# A nanobody loop on a Trp-rich protein: mutations at the CDR3 interface

The target is a TIGR02450 family Trp-rich protein from an unclassified Psychrosphaera, and the binder is a nanobody. Both the structures and the effects on binding given here are computed predictions; nothing has been measured.

The site poses a mixed chemical problem. The target offers a greasy, aromatic patch (Phe57, Tyr84, Leu85, Leu86, Trp97), but polar Thr51, Asn52 and Asn82 lie close by, along with charged Lys47, Glu54, Lys74 and Glu83. A binder has to bury hydrophobic side chains in the patch while satisfying the polar groups around it.

Target sequence: MTSNTTIPNKTASIETLSNVNGVGHCQYNAPKNQVSPKALLNSKWTKVHVTNKEKHFLVTSVTFDEWQNVVECKIEAVISNNEYLLDWRELKQADKWRLGWN

Starting nanobody, the first template: QVQLVESGGGLVQAGGSLTLSCVASGRTSILHEMGWFRQAPGKEREFVAAIGTSDGSTNYADSVKGRFTISRDDAKNTVYLQMNSLKPEETAVYYCAASLFRPIKFRESSFHYWGQGTQVTVSS

Predicted structure:
């Protein structure tokens, strides 16, 4: 006599795993924009979560080192004309930035 | 998401000194600049000083250079403004401010989070 019976909880776990495989298995939970350093200058961007009515941005300056790495990137909020230094790699975060003015 | 709380305001004699503190809490990793603005009665809010959260670079309004020093304690997410040789015209509400980016020009609209303000009164 064993009181240890197989727990039906294993069946529920299997159903949970199938849902995860449909979404999270690619290991890219945050989607990414394809951003080329050589295409940065004059690129147009939309901030996904708008703060201070700063929605649309323009890349106005990009500085490269001798190995073609970006060492400085300036963006301008179109309506306010506020200018910022931005790490260009942040534009790859599609949950924060969309390409174009949308 | 981000909360800024100032402290250290009060009454001080002209020529005196005062230190303001601002503690940031919440999602502070999104902040790239922190600083201070001030607003005297009937006047527009004006920039005083700012410091970059990653490199510690500082910027000051011309009217306070040499008398005010901004500094940051990274471990505490706290920014300090040391104000020396205070003048009566520096009587104002002082606001802590933080930006999602590194502003090139330090305008009120370049800062995205604000504290409630702390009163500084410089008596003659």
């Amino acid at each position: 006599m064993t009181s240890n019976t197989t727990i039906p909880n294993k069946t529920a776990s299997i159903e949970t795993l199938s849902n995860v495989n449909g979404v999270g298995h690619c290991q890219y939970n945050a989607p990414k924009n394809q951003v080329s350093p050589k295409a940065l200058l004059n690129s147009k961007w939309t901030k996904v979560h708008v703060t201070n009515k700063e929605k649309h941005f323009l890349v106005t300056s990009v500085t490269f080192d001798e190995w073609q790495n970006v060492v400085e990137c300036k963006i301008e909020a179109v309506i306010s004309n506020n200018e910022y230094l931005l790490d260009w790699r942040e534009l790859k975060q599609a949950d924060k930035w969309r390409l174009g003015w949308n | 998401q981000v909360q800024l709380v100032e402290s250290g305001g009060g009454l001080v004699q002209a020529g005196g000194s005062l230190t303001l503190s601002c503690v940031a809490s919440g999602r502070t990793s999104i902040l790239h600049e922190m600083g201070w603005f001030r607003q005297a009665p009937g006047k527009e809010r004006e920039f005083v000083a700012a410091i970059g959260t990653s490199d510690g670079s500082t910027n000051y309004a011309d009217s306070v250079k040499g008398r005010f020093t901004i500094s940051r304690d990274d471990a505490k997410n706290t920014v300090y403004l040391q104000m020396n040789s205070l003048k009566p015209e520096e009587t104002a509400v002082y606001y802590c401010a933080a930006s999602l980016f590194r502003p090139i020009k330090f305008r009120e609209s370049s800062f995205h989070y604000w504290g409630q303000g702390t009163q500084v009164t410089v008596s003659s």

Residues are numbered sequentially along each chain, not by an antibody scheme. In the starting model the contacts come from the nanobody's CDR3 loop, residues 100 to 112. Each step below makes one mutation in the current template.

## Phe111→Ala

Could Phe111→Ala, near the end of CDR3, cost the binder some of its grip on the target? Yes, the grip is predicted to loosen greatly, so the template keeps Phe111. The backbone of residue 111 hydrogen-bonds to the target's Asn52 with either side chain. Nearby, the binder's Ser110 loses its hydrogen bond to Asn82 and His112 no longer packs against Thr51. Alanine is much smaller than phenylalanine, and the lost bulk probably leaves this end of the loop less well supported.

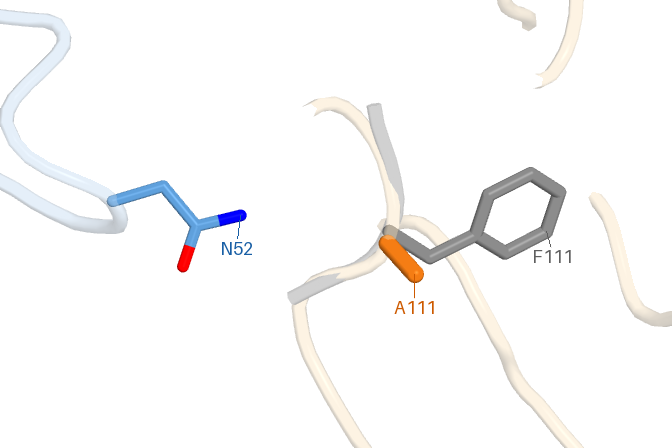
Phe111→Ala in close-up, with the old side chain in gray, the new one in orange and the target's Asn52 in blue. In every panel, a dashed line is a polar contact in that particular model; only those that persist from model to model count as bonds in the text.

## Arg102→Gly

Comment on whether Arg102→Gly, early in CDR3, favours or disfavours binding to the target. It disfavours binding, by a large predicted margin, and Arg102 stays. The arginine packs against the target's Leu85 and pairs with it backbone to backbone. Glycine keeps the backbone pairing but has no side chain to pack. It also makes a loop more flexible, which may be part of the cost.

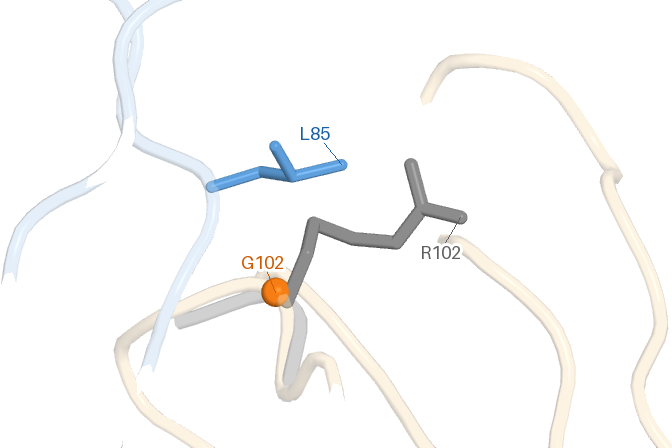
Arg102→Gly in close-up, with the target's Leu85.

## Ile104→Val

How is binding affected by Ile104→Val, in the middle of CDR3? It isn't, really: the prediction is about the same, and the template retains Ile104. The isoleucine packs against Lys74, Glu83, Tyr84 and Leu85 of the target and pairs with Glu83 through the backbone. Valine keeps every one of these contacts. It is only slightly smaller and just as hydrophobic, which probably explains the tolerance.

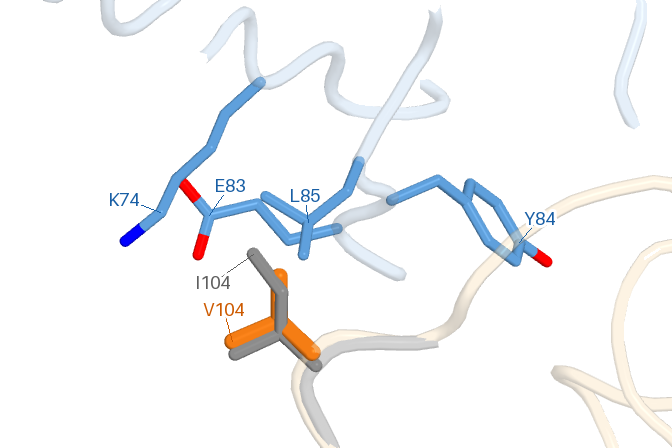
Ile104→Val in close-up, with the target's Lys74, Glu83, Tyr84 and Leu85.

## Ile104→Asn

Is Ile104→Asn, at the same position, a gain-of-affinity substitution? No, it is predicted to reduce affinity severely, and Ile104 remains. The modelling gives no reliable placement for this variant, so its contacts can't be compared with those of isoleucine. A likely reason for the loss is polarity: asparagine is a poor replacement for a hydrophobic side chain that packs against Tyr84 and Leu85.

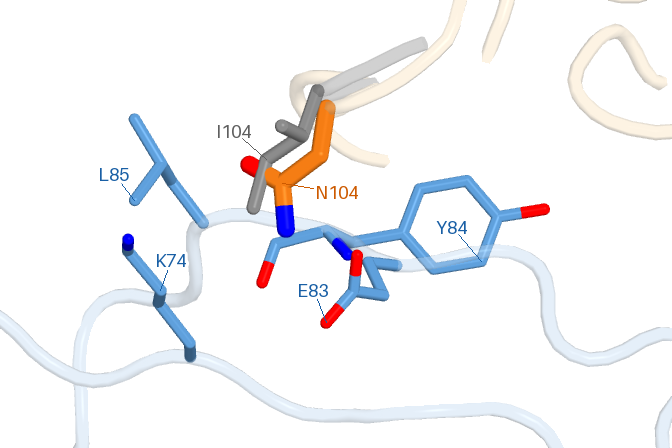
Ile104→Asn in close-up, the variant laid onto the earlier design's pose, with the target's Lys74, Glu83, Tyr84 and Leu85.

## Pro103→Val

Could Pro103→Val, next door in CDR3, cost the binder some of its grip on the target? No, the grip is predicted to stay about as before, and the template goes on with Pro103. Proline packs against the target's Tyr84, and so does valine, another compact hydrophobic residue. The neighbouring Ile104 loses its backbone hydrogen bond to Glu83 in this model, yet the prediction hardly moves.

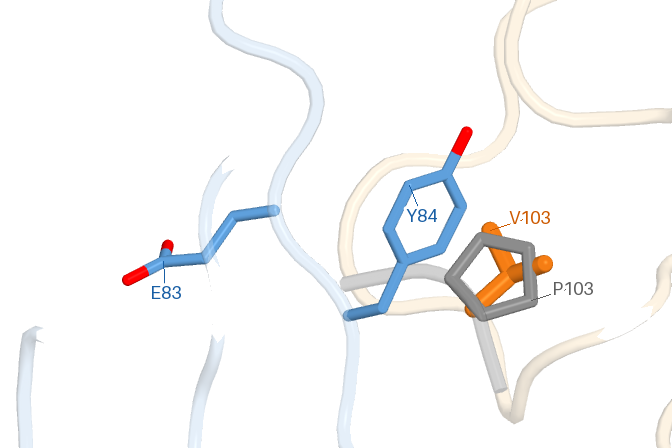
Pro103→Val in close-up, with the target's Glu83 and Tyr84.

## Phe111→Leu

Comment on whether Phe111→Leu, which returns to the end of the loop, favours or disfavours binding to the target. It does neither, according to the prediction, and the template is unchanged. The backbone hydrogen bond to the target's Asn52 persists. Ser110 swaps its hydrogen bond to Asn82 for packing against the same residue, as it does with alanine at 111. Leucine differs from alanine in being a sizeable hydrophobic residue, and that bulk may be what preserves binding.

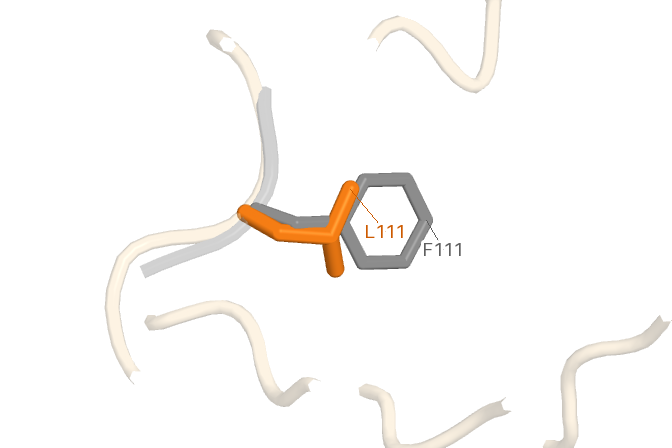
Phe111→Leu in close-up, with no target residue near enough to be drawn.

## Ile104→Tyr

How is binding affected by Ile104→Tyr? Very negatively, the prediction says, so Ile104 is kept. Tyrosine holds the backbone pairing with the target's Glu83 and still packs against Lys74, Glu83 and Leu85, but contact with Tyr84 disappears. The new side chain is bulkier and carries a polar hydroxyl, so it probably suits a space shaped for isoleucine or valine poorly.

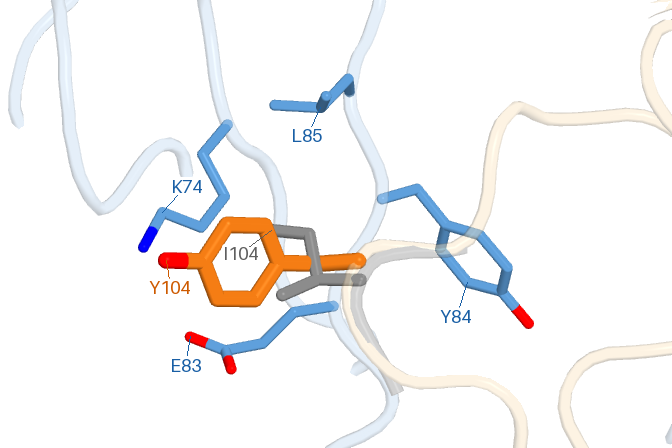
Ile104→Tyr in close-up, with the target's Lys74, Glu83, Tyr84 and Leu85.

## Arg102→Asn

Is Arg102→Asn a gain-of-affinity substitution? No, predicted affinity is about unchanged, and Arg102 stays in the template. Asparagine keeps the backbone pairing with the target's Leu85 but gives up the arginine's packing there, just as glycine does. Since glycine fares far worse with the same listed contacts, the lost packing can't be the whole story. Glycine's extra flexibility remains a plausible difference.

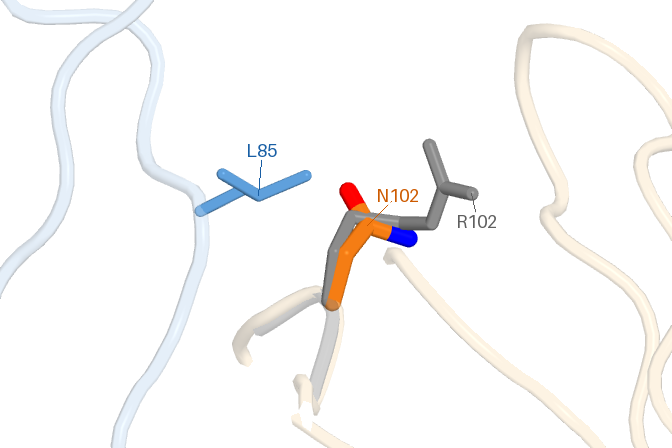
Arg102→Asn in close-up, with the target's Leu85.

## Phe111→Ile

Could Phe111→Ile cost the binder some of its grip on the target? Yes, the grip is predicted to loosen, plainly though not drastically, and Phe111 stays. The backbone hydrogen bond to the target's Asn52 survives, but the binder's His112 loses its packing against Thr51 and its hydrogen bond to Glu54. Isoleucine is as large and greasy as the tolerated leucine, so size alone doesn't settle the matter; its branching close to the backbone may disturb the loop.

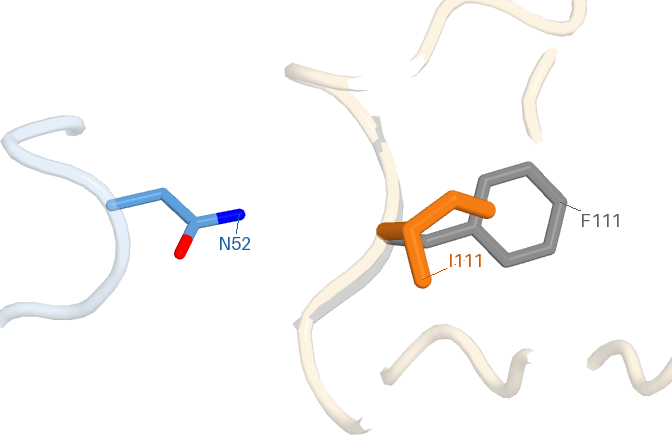
Phe111→Ile in close-up, with the target's Asn52.

## Phe101→Val

Comment on whether Phe101→Val, near the start of CDR3, favours or disfavours binding to the target. It strongly disfavours binding in the prediction, and Phe101 is retained. The phenylalanine reaches into the greasy patch, packing against the target's Lys47, Phe57, Tyr84, Leu86 and Trp97. No trustworthy pose emerges for the valine variant. Valine is hydrophobic too, but is probably too short to fill the same space.

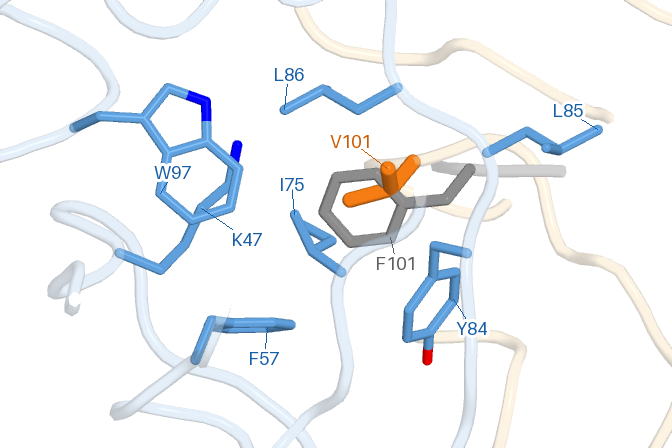
Phe101→Val in close-up, with the target's Lys47, Phe57, Ile75, Tyr84, Leu85, Leu86 and Trp97.

## Ser110→Arg

How is binding affected by Ser110→Arg, in the later part of CDR3? Very negatively, by prediction, and the template holds on to Ser110. The serine is small, hydrogen-bonds to the target's Asn82 and packs against Tyr84. With arginine, the model settles on no dependable arrangement. A long, charged side chain is probably too large for a place that serine occupies at close quarters.

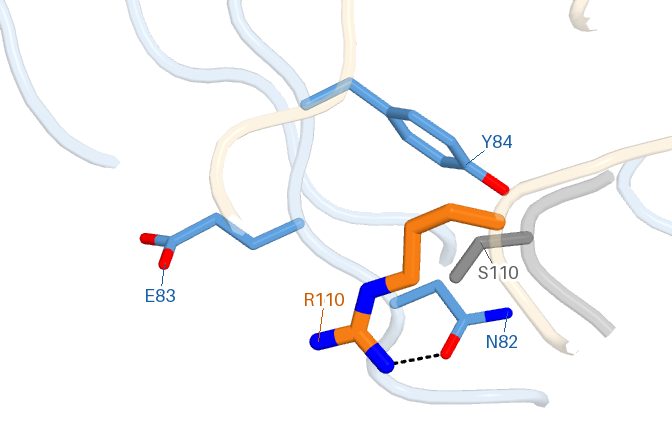
Ser110→Arg in close-up, with the target's Asn82, Glu83 and Tyr84.

## His32→Glu

Is His32→Glu, in CDR1 rather than CDR3, a gain-of-affinity substitution? No, it is predicted to reduce affinity sharply, and His32 stays. The histidine makes only marginal contact with the target's Glu90. Glutamate places a second negative charge near that residue, and repulsion between like charges is the likely reason for the drop.

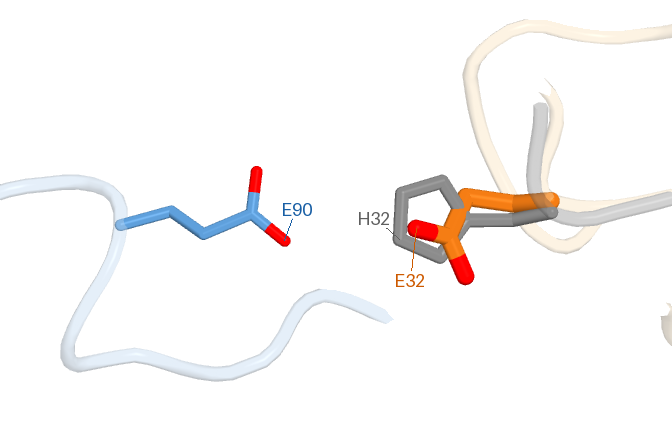
His32→Glu in close-up, with the target's Glu90.

## Arg107→Ile

Could Arg107→Ile, back in CDR3, cost the binder some of its grip on the target? Yes, a plain loosening is predicted, and Arg107 remains. The arginine hydrogen-bonds to the target's Asn82; isoleucine can't, and has only slight contact with it. The binder's Ser110 also loses its hydrogen bond to Asn82 and its packing against Tyr84, while Phe101 gains packing against Ile75. Putting a greasy side chain beside a polar asparagine probably accounts for much of the loss.

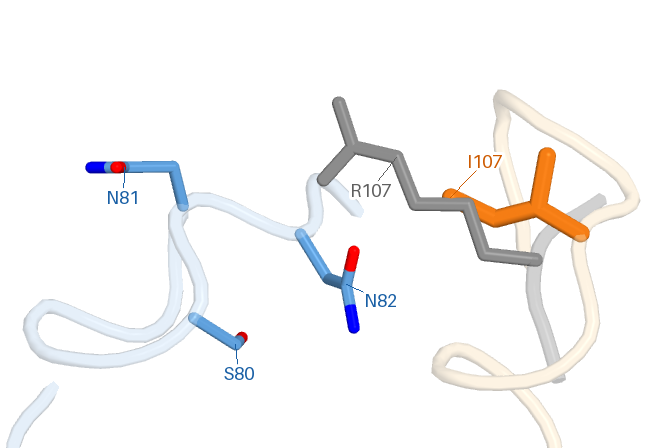
Arg107→Ile in close-up, with the target's Ser80, Asn81 and Asn82.

## Arg107→Lys

Comment on whether Arg107→Lys favours or disfavours binding to the target. It does neither to any clear extent in the prediction, and the template keeps Arg107. Lysine is also long and positively charged, and it preserves the hydrogen bond to the target's Asn82, which probably explains why it is tolerated where isoleucine is not. Ser110 loses its own hydrogen bond to Asn82 here without an evident penalty.

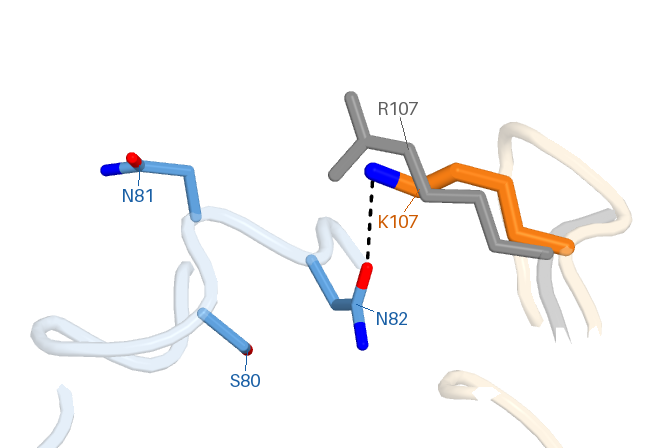
Arg107→Lys in close-up, with the target's Ser80, Asn81 and Asn82.

## Ser109→Gly

How is binding affected by Ser109→Gly, two residues further along? Very negatively, according to the prediction, so Ser109 stays. The serine's backbone hydrogen-bonds to the target's Asn52 and Asn82, and its side chain makes another hydrogen bond to Asn82. Glycine keeps the backbone bonds but has no hydroxyl, so the side-chain bond goes. Ser110's bond to Asn82 goes too. The missing hydroxyl is a likely contributor, perhaps along with a looser loop.

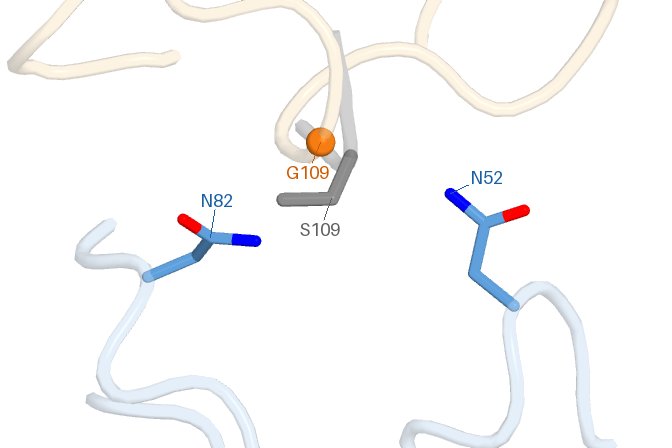
Ser109→Gly in close-up, with the target's Asn52 and Asn82.

## Phe101→Met

Is Phe101→Met a gain-of-affinity substitution? Yes, affinity is predicted to improve, and Met101 enters the template. Methionine still packs against the target's Phe57, Tyr84 and Trp97, but no longer against Lys47 or Leu86. The binder's His112 also gives up its contacts with Thr51, Glu54 and Tyr84, retaining only Asn52. Fewer contacts don't explain a gain. Methionine is long, flexible and hydrophobic, so it may simply settle better among the aromatic rings.

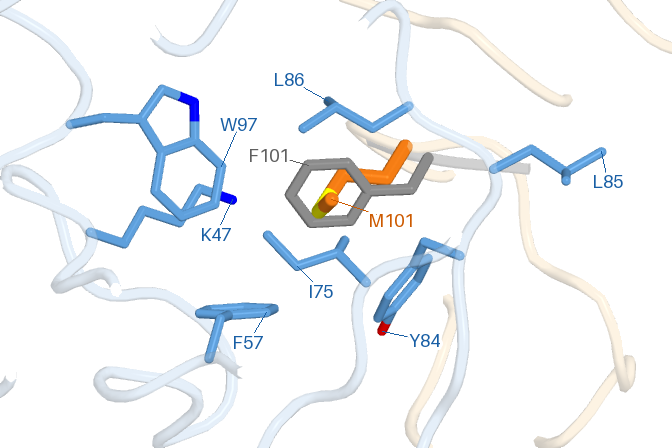
Phe101→Met in close-up, with the target's Lys47, Phe57, Ile75, Tyr84, Leu85, Leu86 and Trp97.

## His112→Leu

Could His112→Leu, made in the template that now carries Met101, cost the binder some of its grip on the target? No, the grip is predicted to stay about the same, and His112 is kept. Histidine and leucine both pack against the target's Asn52. Elsewhere, Arg107 gains a hydrogen bond to the backbone of Ser80, while the backbone of Phe111 loses its bond to Asn52. With the direct packing intact, little change is unsurprising.

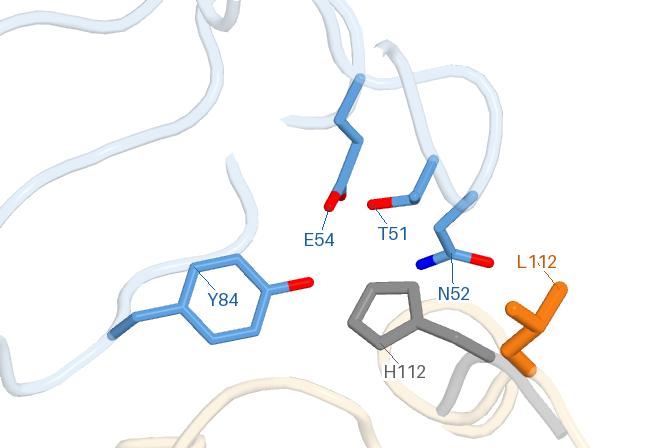
His112→Leu in close-up, with the target's Thr51, Asn52, Glu54 and Tyr84.

## Pro103→Ala

Comment on whether Pro103→Ala favours or disfavours binding to the target. It disfavours binding, to a plain degree in the prediction, and Pro103 stays beside Met101. Alanine has only faint contact with the target's Glu83 and Tyr84, where proline packs firmly against Tyr84. Met101 picks up packing against Leu86, but this doesn't rescue the prediction. Alanine is probably too small here, whereas valine, tried in the earlier template, keeps the contact with Tyr84.

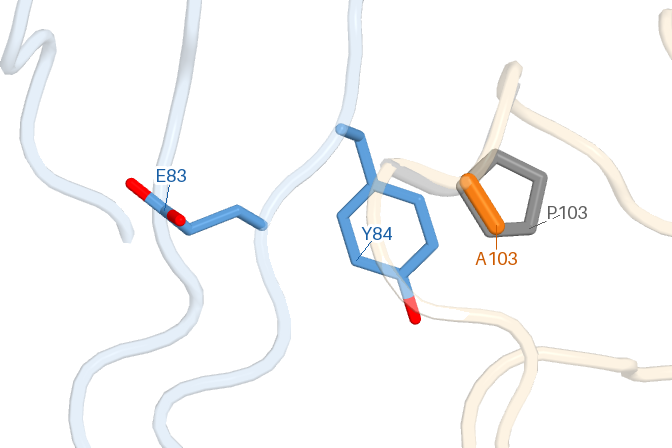
Pro103→Ala in close-up, with the target's Glu83 and Tyr84.

## Leu100→Glu

How is binding affected by Leu100→Glu, at the start of the contacting loop? Positively, the prediction says, and Glu100 joins Met101 in the template. The leucine packs against the target's Thr51. Glutamate keeps that packing and adds a salt bridge with Lys47, while the binder's His112 regains packing against Thr51. Pairing a negative charge with the lysine's positive one is the likely source of the gain.

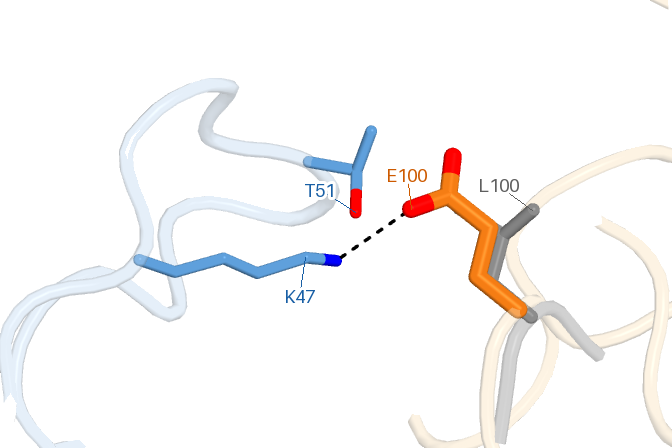
Leu100→Glu in close-up, with the target's Lys47 and Thr51.

## The resulting design and what this target wants

The best design carries two mutations, Phe101→Met and Leu100→Glu, and is predicted to bind better than the starting nanobody: QVQLVESGGGLVQAGGSLTLSCVASGRTSILHEMGWFRQAPGKEREFVAAIGTSDGSTNYADSVKGRFTISRDDAKNTVYLQMNSLKPEETAVYYCAASEMRPIKFRESSFHYWGQGTQVTVSS

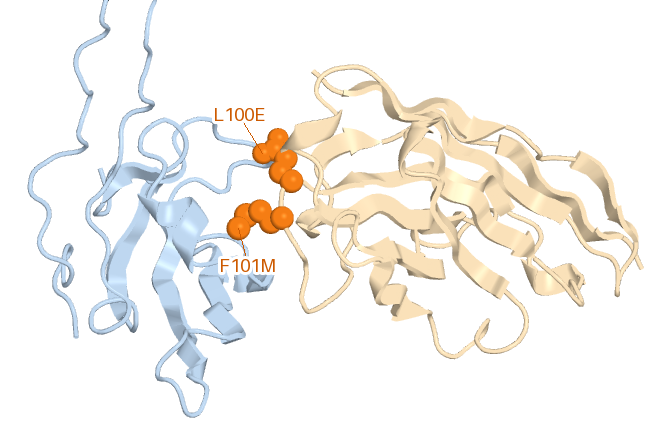
The whole final complex, with the target in pale blue, the binder in pale orange and the side chains that differ from the start as orange spheres.

For this target, the predictions favor a CDR3 that is greasy at its core and polar around it. Position 101 carries the aromatic patch and wants a long hydrophobic side chain: methionine is preferred to phenylalanine, and short valine does badly. Position 104 wants an aliphatic residue, isoleucine or valine, rather than asparagine or tyrosine. Position 103 accepts proline or valine against Tyr84, but alanine appears too small.

Around that core, position 100 gains from a negative charge facing Lys47. Position 107 wants a long, positively charged side chain that can hydrogen-bond to Asn82, so arginine and lysine both serve. Serine is favored at 109 over glycine, and at 110 over bulky, charged arginine.

Other positions matter less directly. At 111, phenylalanine or leucine is preferred to isoleucine, and alanine is worst, although the backbone bond to Asn52 survives in all four; the contacts leave this ranking partly unexplained. Position 102 tolerates asparagine but not glycine, and 112 takes histidine or leucine. In CDR1, a negative charge at position 32 is best avoided because Glu90 is near.